Interviewer: The target is a phosphoesterase from Eubacteriales.

Target sequence: MIKIAVLSDTHNLLRPQVLEIAAGCQAIIHAGDFSRESVLDAFRPLGNIYVVRGNNDQSWAGYLKDTLRFQIGGIRFFLTHNKKDVDRRLDDVDVVIFGHSHKYFQQMIDGRLWLNPGSCGYSRFGGEVTMAVMEIDENSRTWAVEKIVLPLERMQ

Starting binder: QLLRLRPERGGVPAATVLAEVERIAEEGRGVSPPDAVIRRVAADLRRRGYDLSYEPKPEASPGEWLTYFLILVKGVLRRAAERQARQ

The two are predicted to dock like this:
């Protein structure tokens, strides 16, 4: 089993619980909007990170791609910040991951998973603070996704 | 602002190093300043052959700095222990 932390829209608030969950996973996917490079840098020591640039990632983020295609455990991913930027051709994609809206979304559409982990940073308009943990069975090439709702109050 | 923890070189299993990090952190809990706990963990890692480079985040309090440091160190060691268990 391969555990993957899936998160987005941190917006310069890296919660210790988010980092702790990510540290327990084998890979990290972040759909953009770190706001500061120091947020991305906190994940780098954990390795196996897959990231894209969000609309609030300014001049420091010039080295980040807008979209990324990759595989983990034989599962094929397309990663972008805004779903409007998803390629029209997805024949080689099993899972689409996006962010931007700060709203958790998980749905199978035309045989592909579309996943927005929501925002793991600030609560917007009284909304939830969320992330996802994905587990891949690389032998069967199957997966499951767990939504994680984070407490709005920081732990001591 | 950047934490770097390079692979262990001394032959001690990562699981053993992880247990020692946890012991040092627990001993300091409530009795030692956060920076003293960080220095003790770092000294133990360096003694065991780890090449450790880290910087505190500018905006982090000493307690937040310790929290992030321990999460990252334990995470790297736990992943290494899992790889070693698969050998």
């Amino acid at each position: 089993m391969i555990k993957i932390a899936v998160l987005s829209d941190t917006h310069n608030l890296l919660r210790p619980q988010v980092l702790e969950i990510a540290a327990g996973c084998q890979a990290i996917i972040h759909a953009g909007d770190f706001s500061r490079e120091s947020v991305l840098d906190a994940f780098r020591p954990l390795g196996n990170i897959y990231v894209v640039r969000g609309n609030n990632d300014q001049s420091w983020a010039g080295y980040l791609k807008d979209t990324l295609r990759f595989q983990i455990g034989g599962i094929r991913f397309f990663l972008t910040h805004n779903k409007k930027d998803v390629d029209r051709r997805l024949d080689d994609v099993d899972v689409v991951i996006f962010g931007h809206s700060h709203k958790y979304f998980q749905q199978m559409i035309d045989g592909r998973l579309w996943l927005n982990p929501g925002s793991c940073g600030y609560s917007r308009f009284g909304g939830e603070v969320t992330m996802a943990v994905m587990e891949i069975d690389e032998n069967s090439r199957t997966w499951a996704v767990e939504k994680i709702v984070l407490p709005l109050e920081r732990m001591q | 602002q950047l934490l770097r923890l390079r692979p262990e070189r001394g032959g001690v299993p990562a699981a053993t190093v992880l247990a020692e990090v946890e012991r040092i952190a627990e001993e300091g809990r409530g009795v030692s300043p956060p920076d003293a706990v960080i220095r003790r963990v770092a000294a133990d890692l360096r003694r065991r052959g780890y090449d450790l480079s880290y910087e505190p985040k500018p905006e982090a309090s000493p307690g937040e700095w310790l929290t992030y440091f321990l999460i990252l160190v334990k995470g790297v060691l736990r992943r290494a222990a899992e790889r070693q268990a698969r050998q």

Designer: All structures and binding outcomes here are computed predictions, not measurements.

Interviewer: The binder's loop residue K57 just brushes the target's S38 and A42. Gain, loss or no change from K57→S?

Designer: No change is predicted, so the parent sequence, meaning the best design so far, keeps lysine. Serine makes no stable target contact, and binder L72 stops resting on target P45. These losses appear to cost little here.

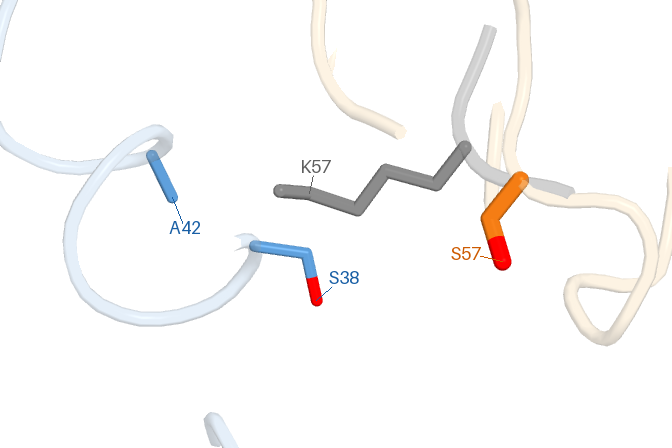
K57→S beside target S38 and A42, with the old side chain gray, the new one orange and target residues blue. Only one of the repeated predictions is pictured each time, with dashes for its possible hydrogen bonds; the discussion ignores those that don't recur across predictions.

Interviewer: In the binder's third helix, I71 lies against target P16, L19 and E20. Is the effect of I71→P on predicted affinity positive, negative or null?

Designer: Strongly negative, and the mutant cannot be placed reliably on the target. Proline lacks the backbone hydrogen that a helix needs, so it probably distorts the helix as well as removing a hydrophobic contact.

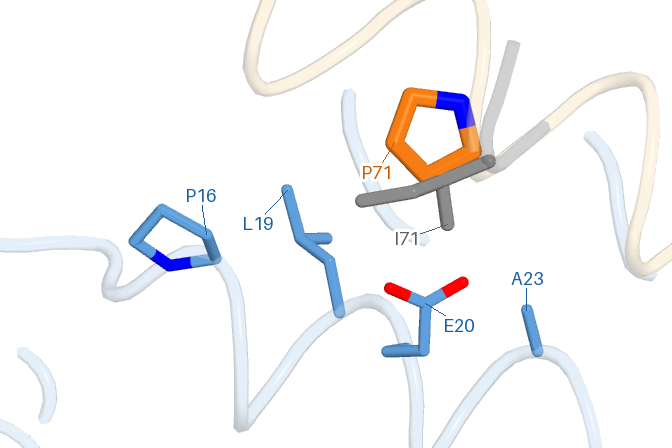
I71→P with target P16, L19, E20 and A23.

Interviewer: L52, in the binder's second strand, has no lasting contact with the target. After L52→V, does the binder attach better?

Designer: Yes, it is predicted to attach better, and V52 joins the parent sequence. Valine doesn't engage the target either, so contacts don't explain the gain. Its beta-branched side chain generally suits strands and may support the fold.

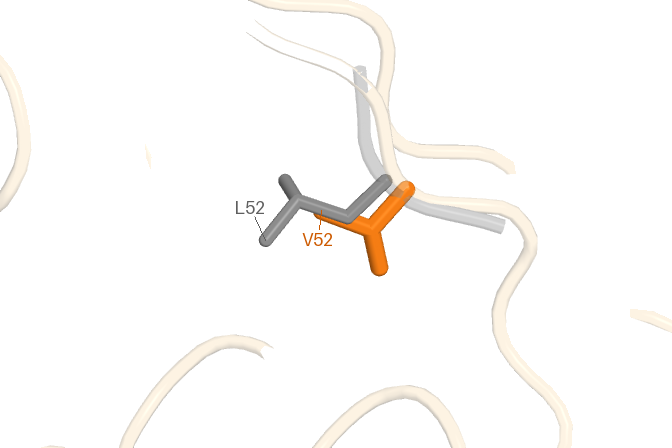
L52→V, with no target residue near enough to draw.

Interviewer: E64, in the binder's third helix, grazes target Q156. How does E64→T compare with the parent sequence?

Designer: It probably underperforms, although threonine forms a hydrogen bond to the backbone of Q156. Losing the negative charge, or putting a less helix-friendly residue here, may outweigh that bond.

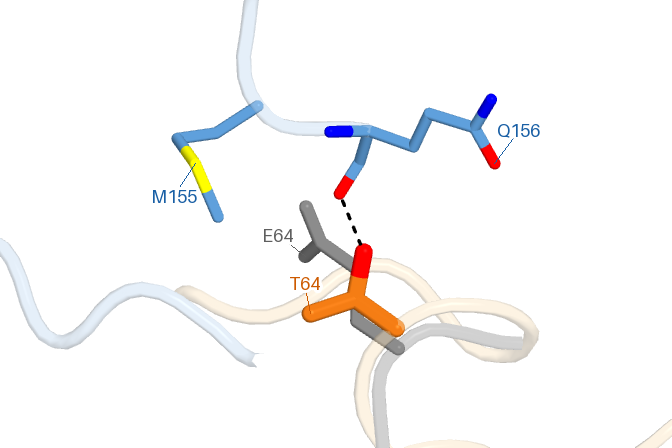
E64→T with target M155 and Q156.

Interviewer: On the same helix, L72 nestles against target L19, P45 and L46. Gain, loss or no change from L72→P?

Designer: A large predicted loss. Proline keeps L19 and P45 but misses L46. Binder Y68 shifts to target A42, giving up its hydrogen bond to L14 and its packing against P16 and L19. Binder K57 gains a salt bridge to target D41, and binder E59 packs against target R36, without making up the difference. A distorted helix could explain this rearrangement.

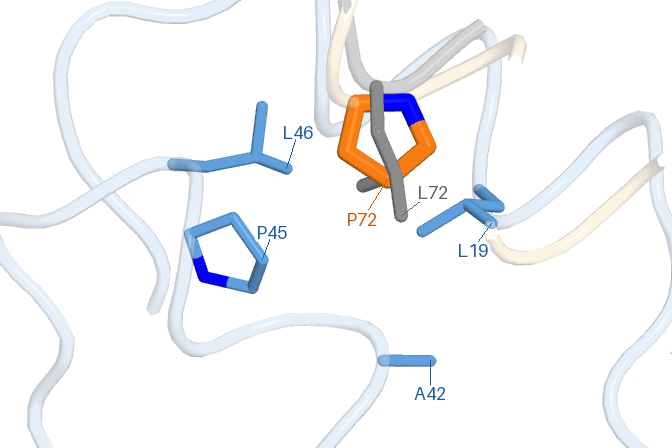
L72→P with target L19, A42, P45 and L46.

Interviewer: L3, in the binder's first strand, rests on target P45. Is the effect of L3→W positive, negative or null?

Designer: Strongly negative for predicted affinity. Tryptophan only skims P45, and binder R79 loses its hydrogen bond to the backbone of target G47. The bulky ring probably cannot settle where leucine does.

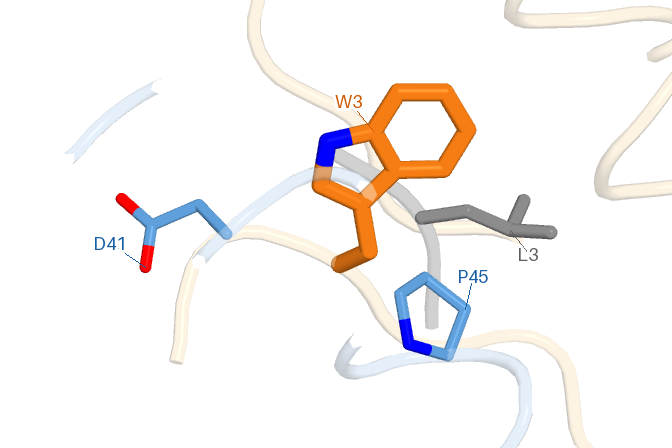
L3→W with target D41 and P45.

Interviewer: T67, in the binder's third helix, lightly touches target P16. Does the binder attach better after T67→W?

Designer: No, it is expected to attach far less well. Tryptophan packs against target P16 and M155, while binder L72 loses contact with target P45. The ring may disturb how the helix sits, but that same contact disappears harmlessly with K57→S, so the explanation is incomplete.

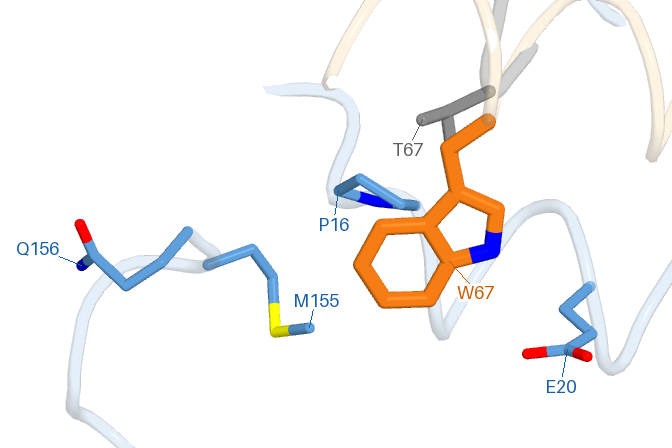
T67→W with target P16, E20, M155 and Q156.

Interviewer: Back at binder L3 and its contact with target P45, evaluate L3→I against the parent sequence.

Designer: It probably underperforms. Isoleucine hardly reaches P45, though the penalty is smaller than with tryptophan. Since isoleucine matches leucine in size and differs in branching, this position seems sensitive to shape.

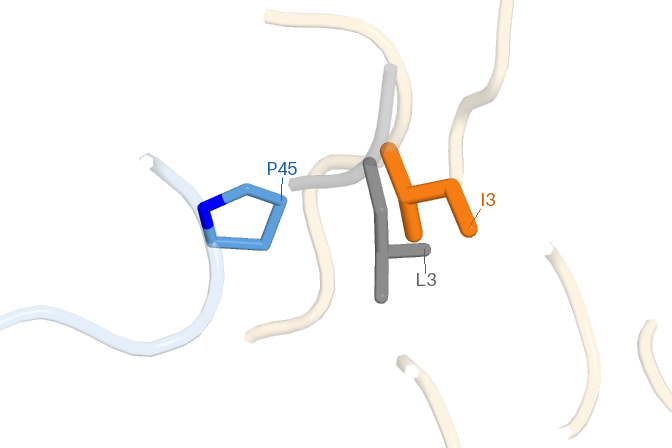
L3→I with target P45.

Interviewer: A80, in the binder's third helix, makes no consistent target contact. Gain, loss or no change from A80→I?

Designer: A predicted gain, so the parent sequence now carries I80 along with V52. Isoleucine has no stable target contact either, but binder P58 now lies against target S38. The benefit looks indirect, perhaps arising from packing within the binder.

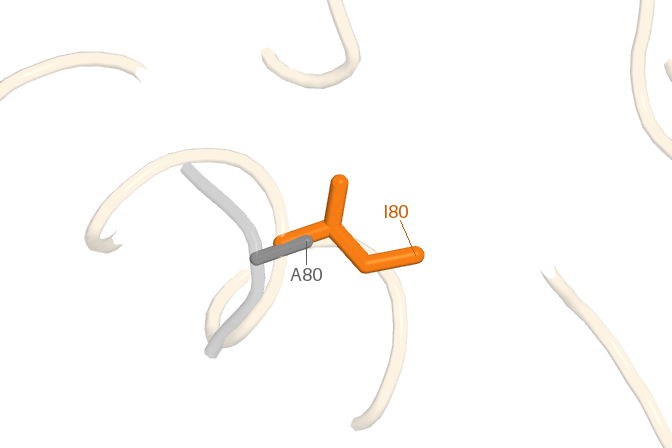
A80→I, with no target residue near enough to draw.

Interviewer: In this parent sequence, binder E64 still just brushes target Q156. Is the effect of E64→T now positive, negative or null?

Designer: Negative again in the prediction. This time threonine holds no target contact, and binder Y68 loses its packing against target L14. Both backgrounds favor glutamate, plausibly for its charge or its suitability in a helix.

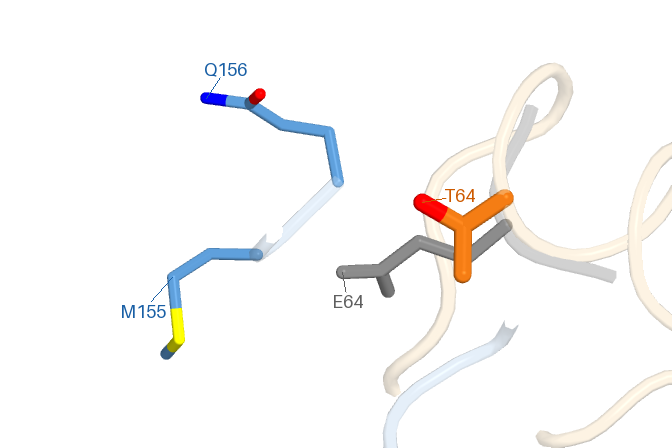
E64→T with target M155 and Q156.

Interviewer: R79, in the binder's third helix, hydrogen-bonds to the backbones of target C25, L46 and G47, and leans on Q26 and L46. Does R79→K make the binder attach better?

Designer: Yes, it is predicted to, and K79 is carried forward. Lysine retains only the C25 bond and the L46 packing. Elsewhere, binder L2 gains a backbone-to-backbone hydrogen bond with target D41, while binder K57 hydrogen-bonds to target N12 and packs against V39. The slimmer side chain keeps the positive charge and may let the rest of the binder settle more favorably.

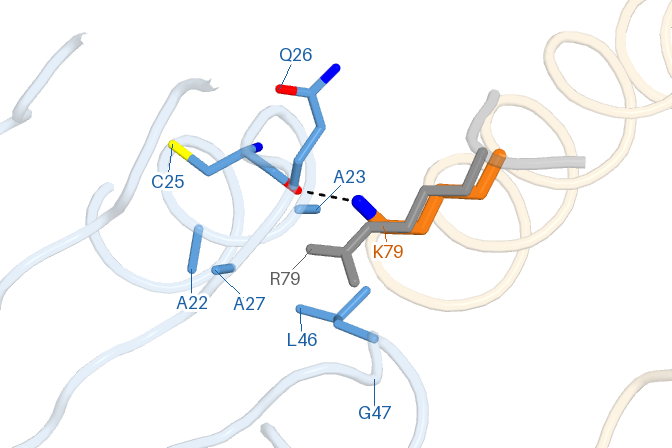
R79→K with nearby target residues, including C25, Q26, L46 and G47.

Interviewer: Binder L72 still sits against target L19, P45 and L46. How does L72→V compare with the parent sequence?

Designer: It probably falls short. Valine touches L19 and P45 but not L46, and the salt bridge between binder E59 and target R36 disappears. Like proline, valine seems to lack the reach to span this hydrophobic patch.

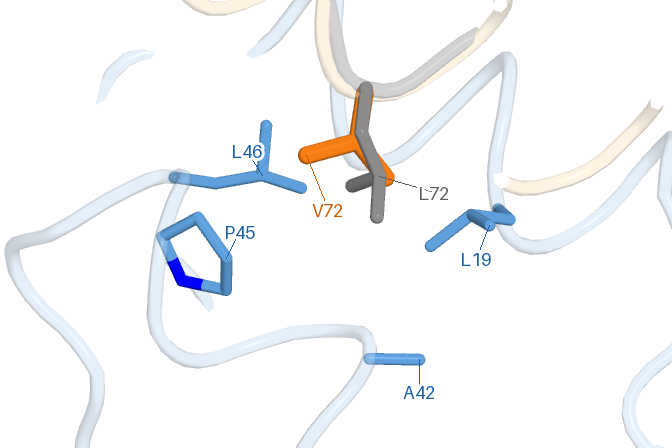
L72→V with target L19, A42, P45 and L46.

Interviewer: Binder I71 covers target P16, L19 and E20. Gain, loss or no change from I71→N?

Designer: A large predicted loss, with no trustworthy bound arrangement. Asparagine brings a polar amide to a largely nonpolar surface. Taken with the proline mutant, this suggests that the position needs a hydrophobic side chain on an intact helix.

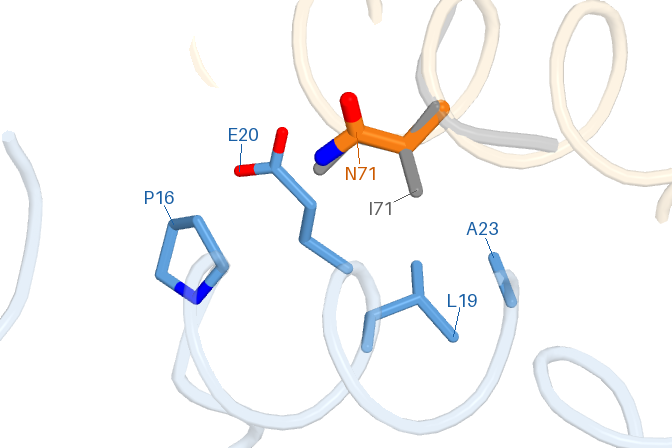
I71→N laid onto the parent sequence's pose, with target P16, L19, E20 and A23.

Interviewer: G75, in the binder's third helix, is only just in contact with target A23. Is the effect of G75→S positive, negative or null?

Designer: Negative for computed affinity, even though serine packs against A23 and hydrogen-bonds to its backbone. The contacts alone don't account for that. The helix may pass so close to the target that even a small side chain crowds it.

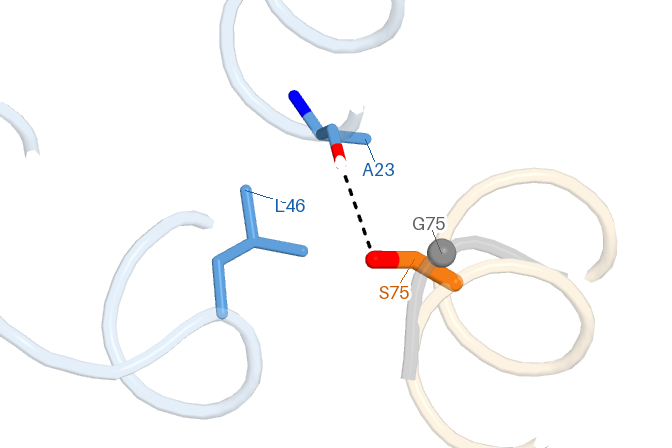
G75→S with target A23 and L46.

Interviewer: Y68, on that same helix, hydrogen-bonds to the backbone of target L14 and lies across L14, P16 and L19. Does the binder attach better after Y68→R?

Designer: No, its modelled attachment is far weaker. Arginine keeps only the L19 contact. Binder L2 also loses its backbone bond with target D41, and binder K57 loses target N12 and V39. A flexible, charged chain probably cannot replace a ring that covers nonpolar surface while positioning a hydroxyl.

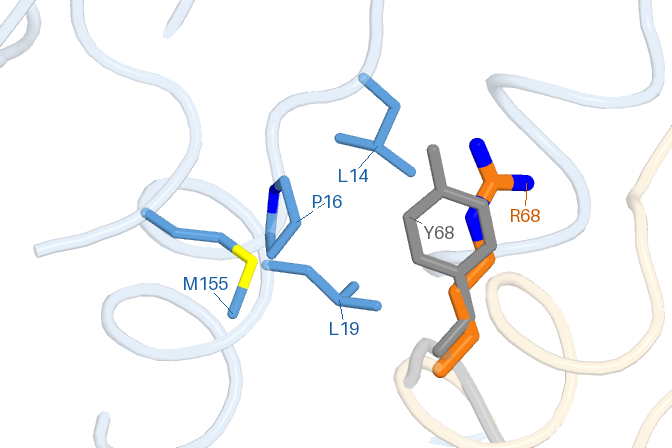
Y68→R with target L14, P16, L19 and M155.

Interviewer: Evaluate L72→F, where the binder's leucine meets target L19, P45 and L46.

Designer: It probably underperforms the parent sequence by a wide margin, and no dependable binding pose emerges. Phenylalanine is hydrophobic but may be too bulky and rigid here. With proline and valine also losing, leucine's size and shape appear to fit closely.

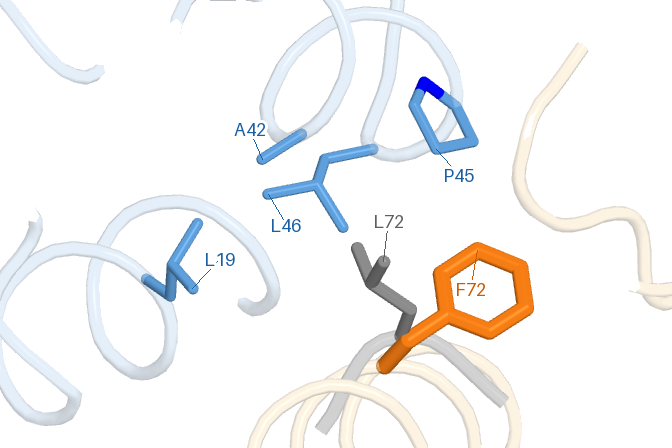
L72→F with target L19, A42, P45 and L46.

Interviewer: Which design ranks highest overall?

Designer: The mutant carrying L52→V/R79→K/A80→I. It is predicted to bind far better than the start, and its interface is modelled with confidence.

Final binder: QLLRLRPERGGVPAATVLAEVERIAEEGRGVSPPDAVIRRVAADLRRRGYDVSYEPKPEASPGEWLTYFLILVKGVLRKIAERQARQ

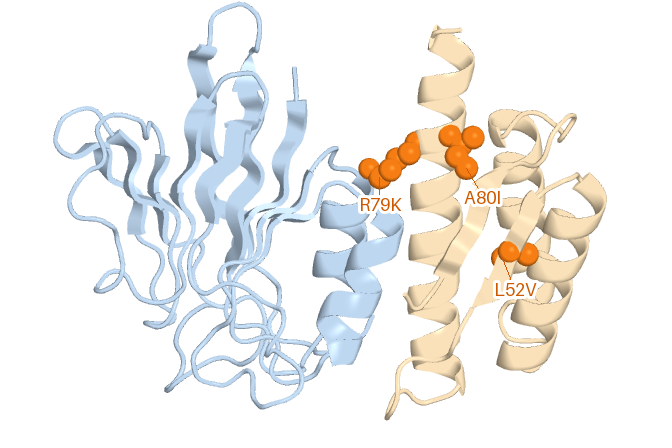
The whole final complex, with the target pale blue, the binder pale orange and side chains that differ from the start as orange spheres.

Interviewer: What does this target want from a binder?

Designer: The predictions favor a helix presenting well-fitted nonpolar side chains to target L14, P16, L19, P45 and L46. On the binder, that means tyrosine at 68 for its ring and hydrogen bond, isoleucine at 71 and leucine at 72, supported by L3 and V76 against target P45. Around this core, lysine is preferred to arginine at binder position 79, and glutamate to threonine at 64. Binder L2, K57 and E59 add polar links to target D41, N12 and R36, respectively, while binder V52 and I80 seem to help indirectly.

The predictions argue against proline in the binding helix, polar or charged replacements in its hydrophobic face, and reshaping the leucines at binder positions 3 and 72. They also favor keeping binder position 67 small and 75 as glycine, since the larger residues tried there add contacts yet lower the expected affinity.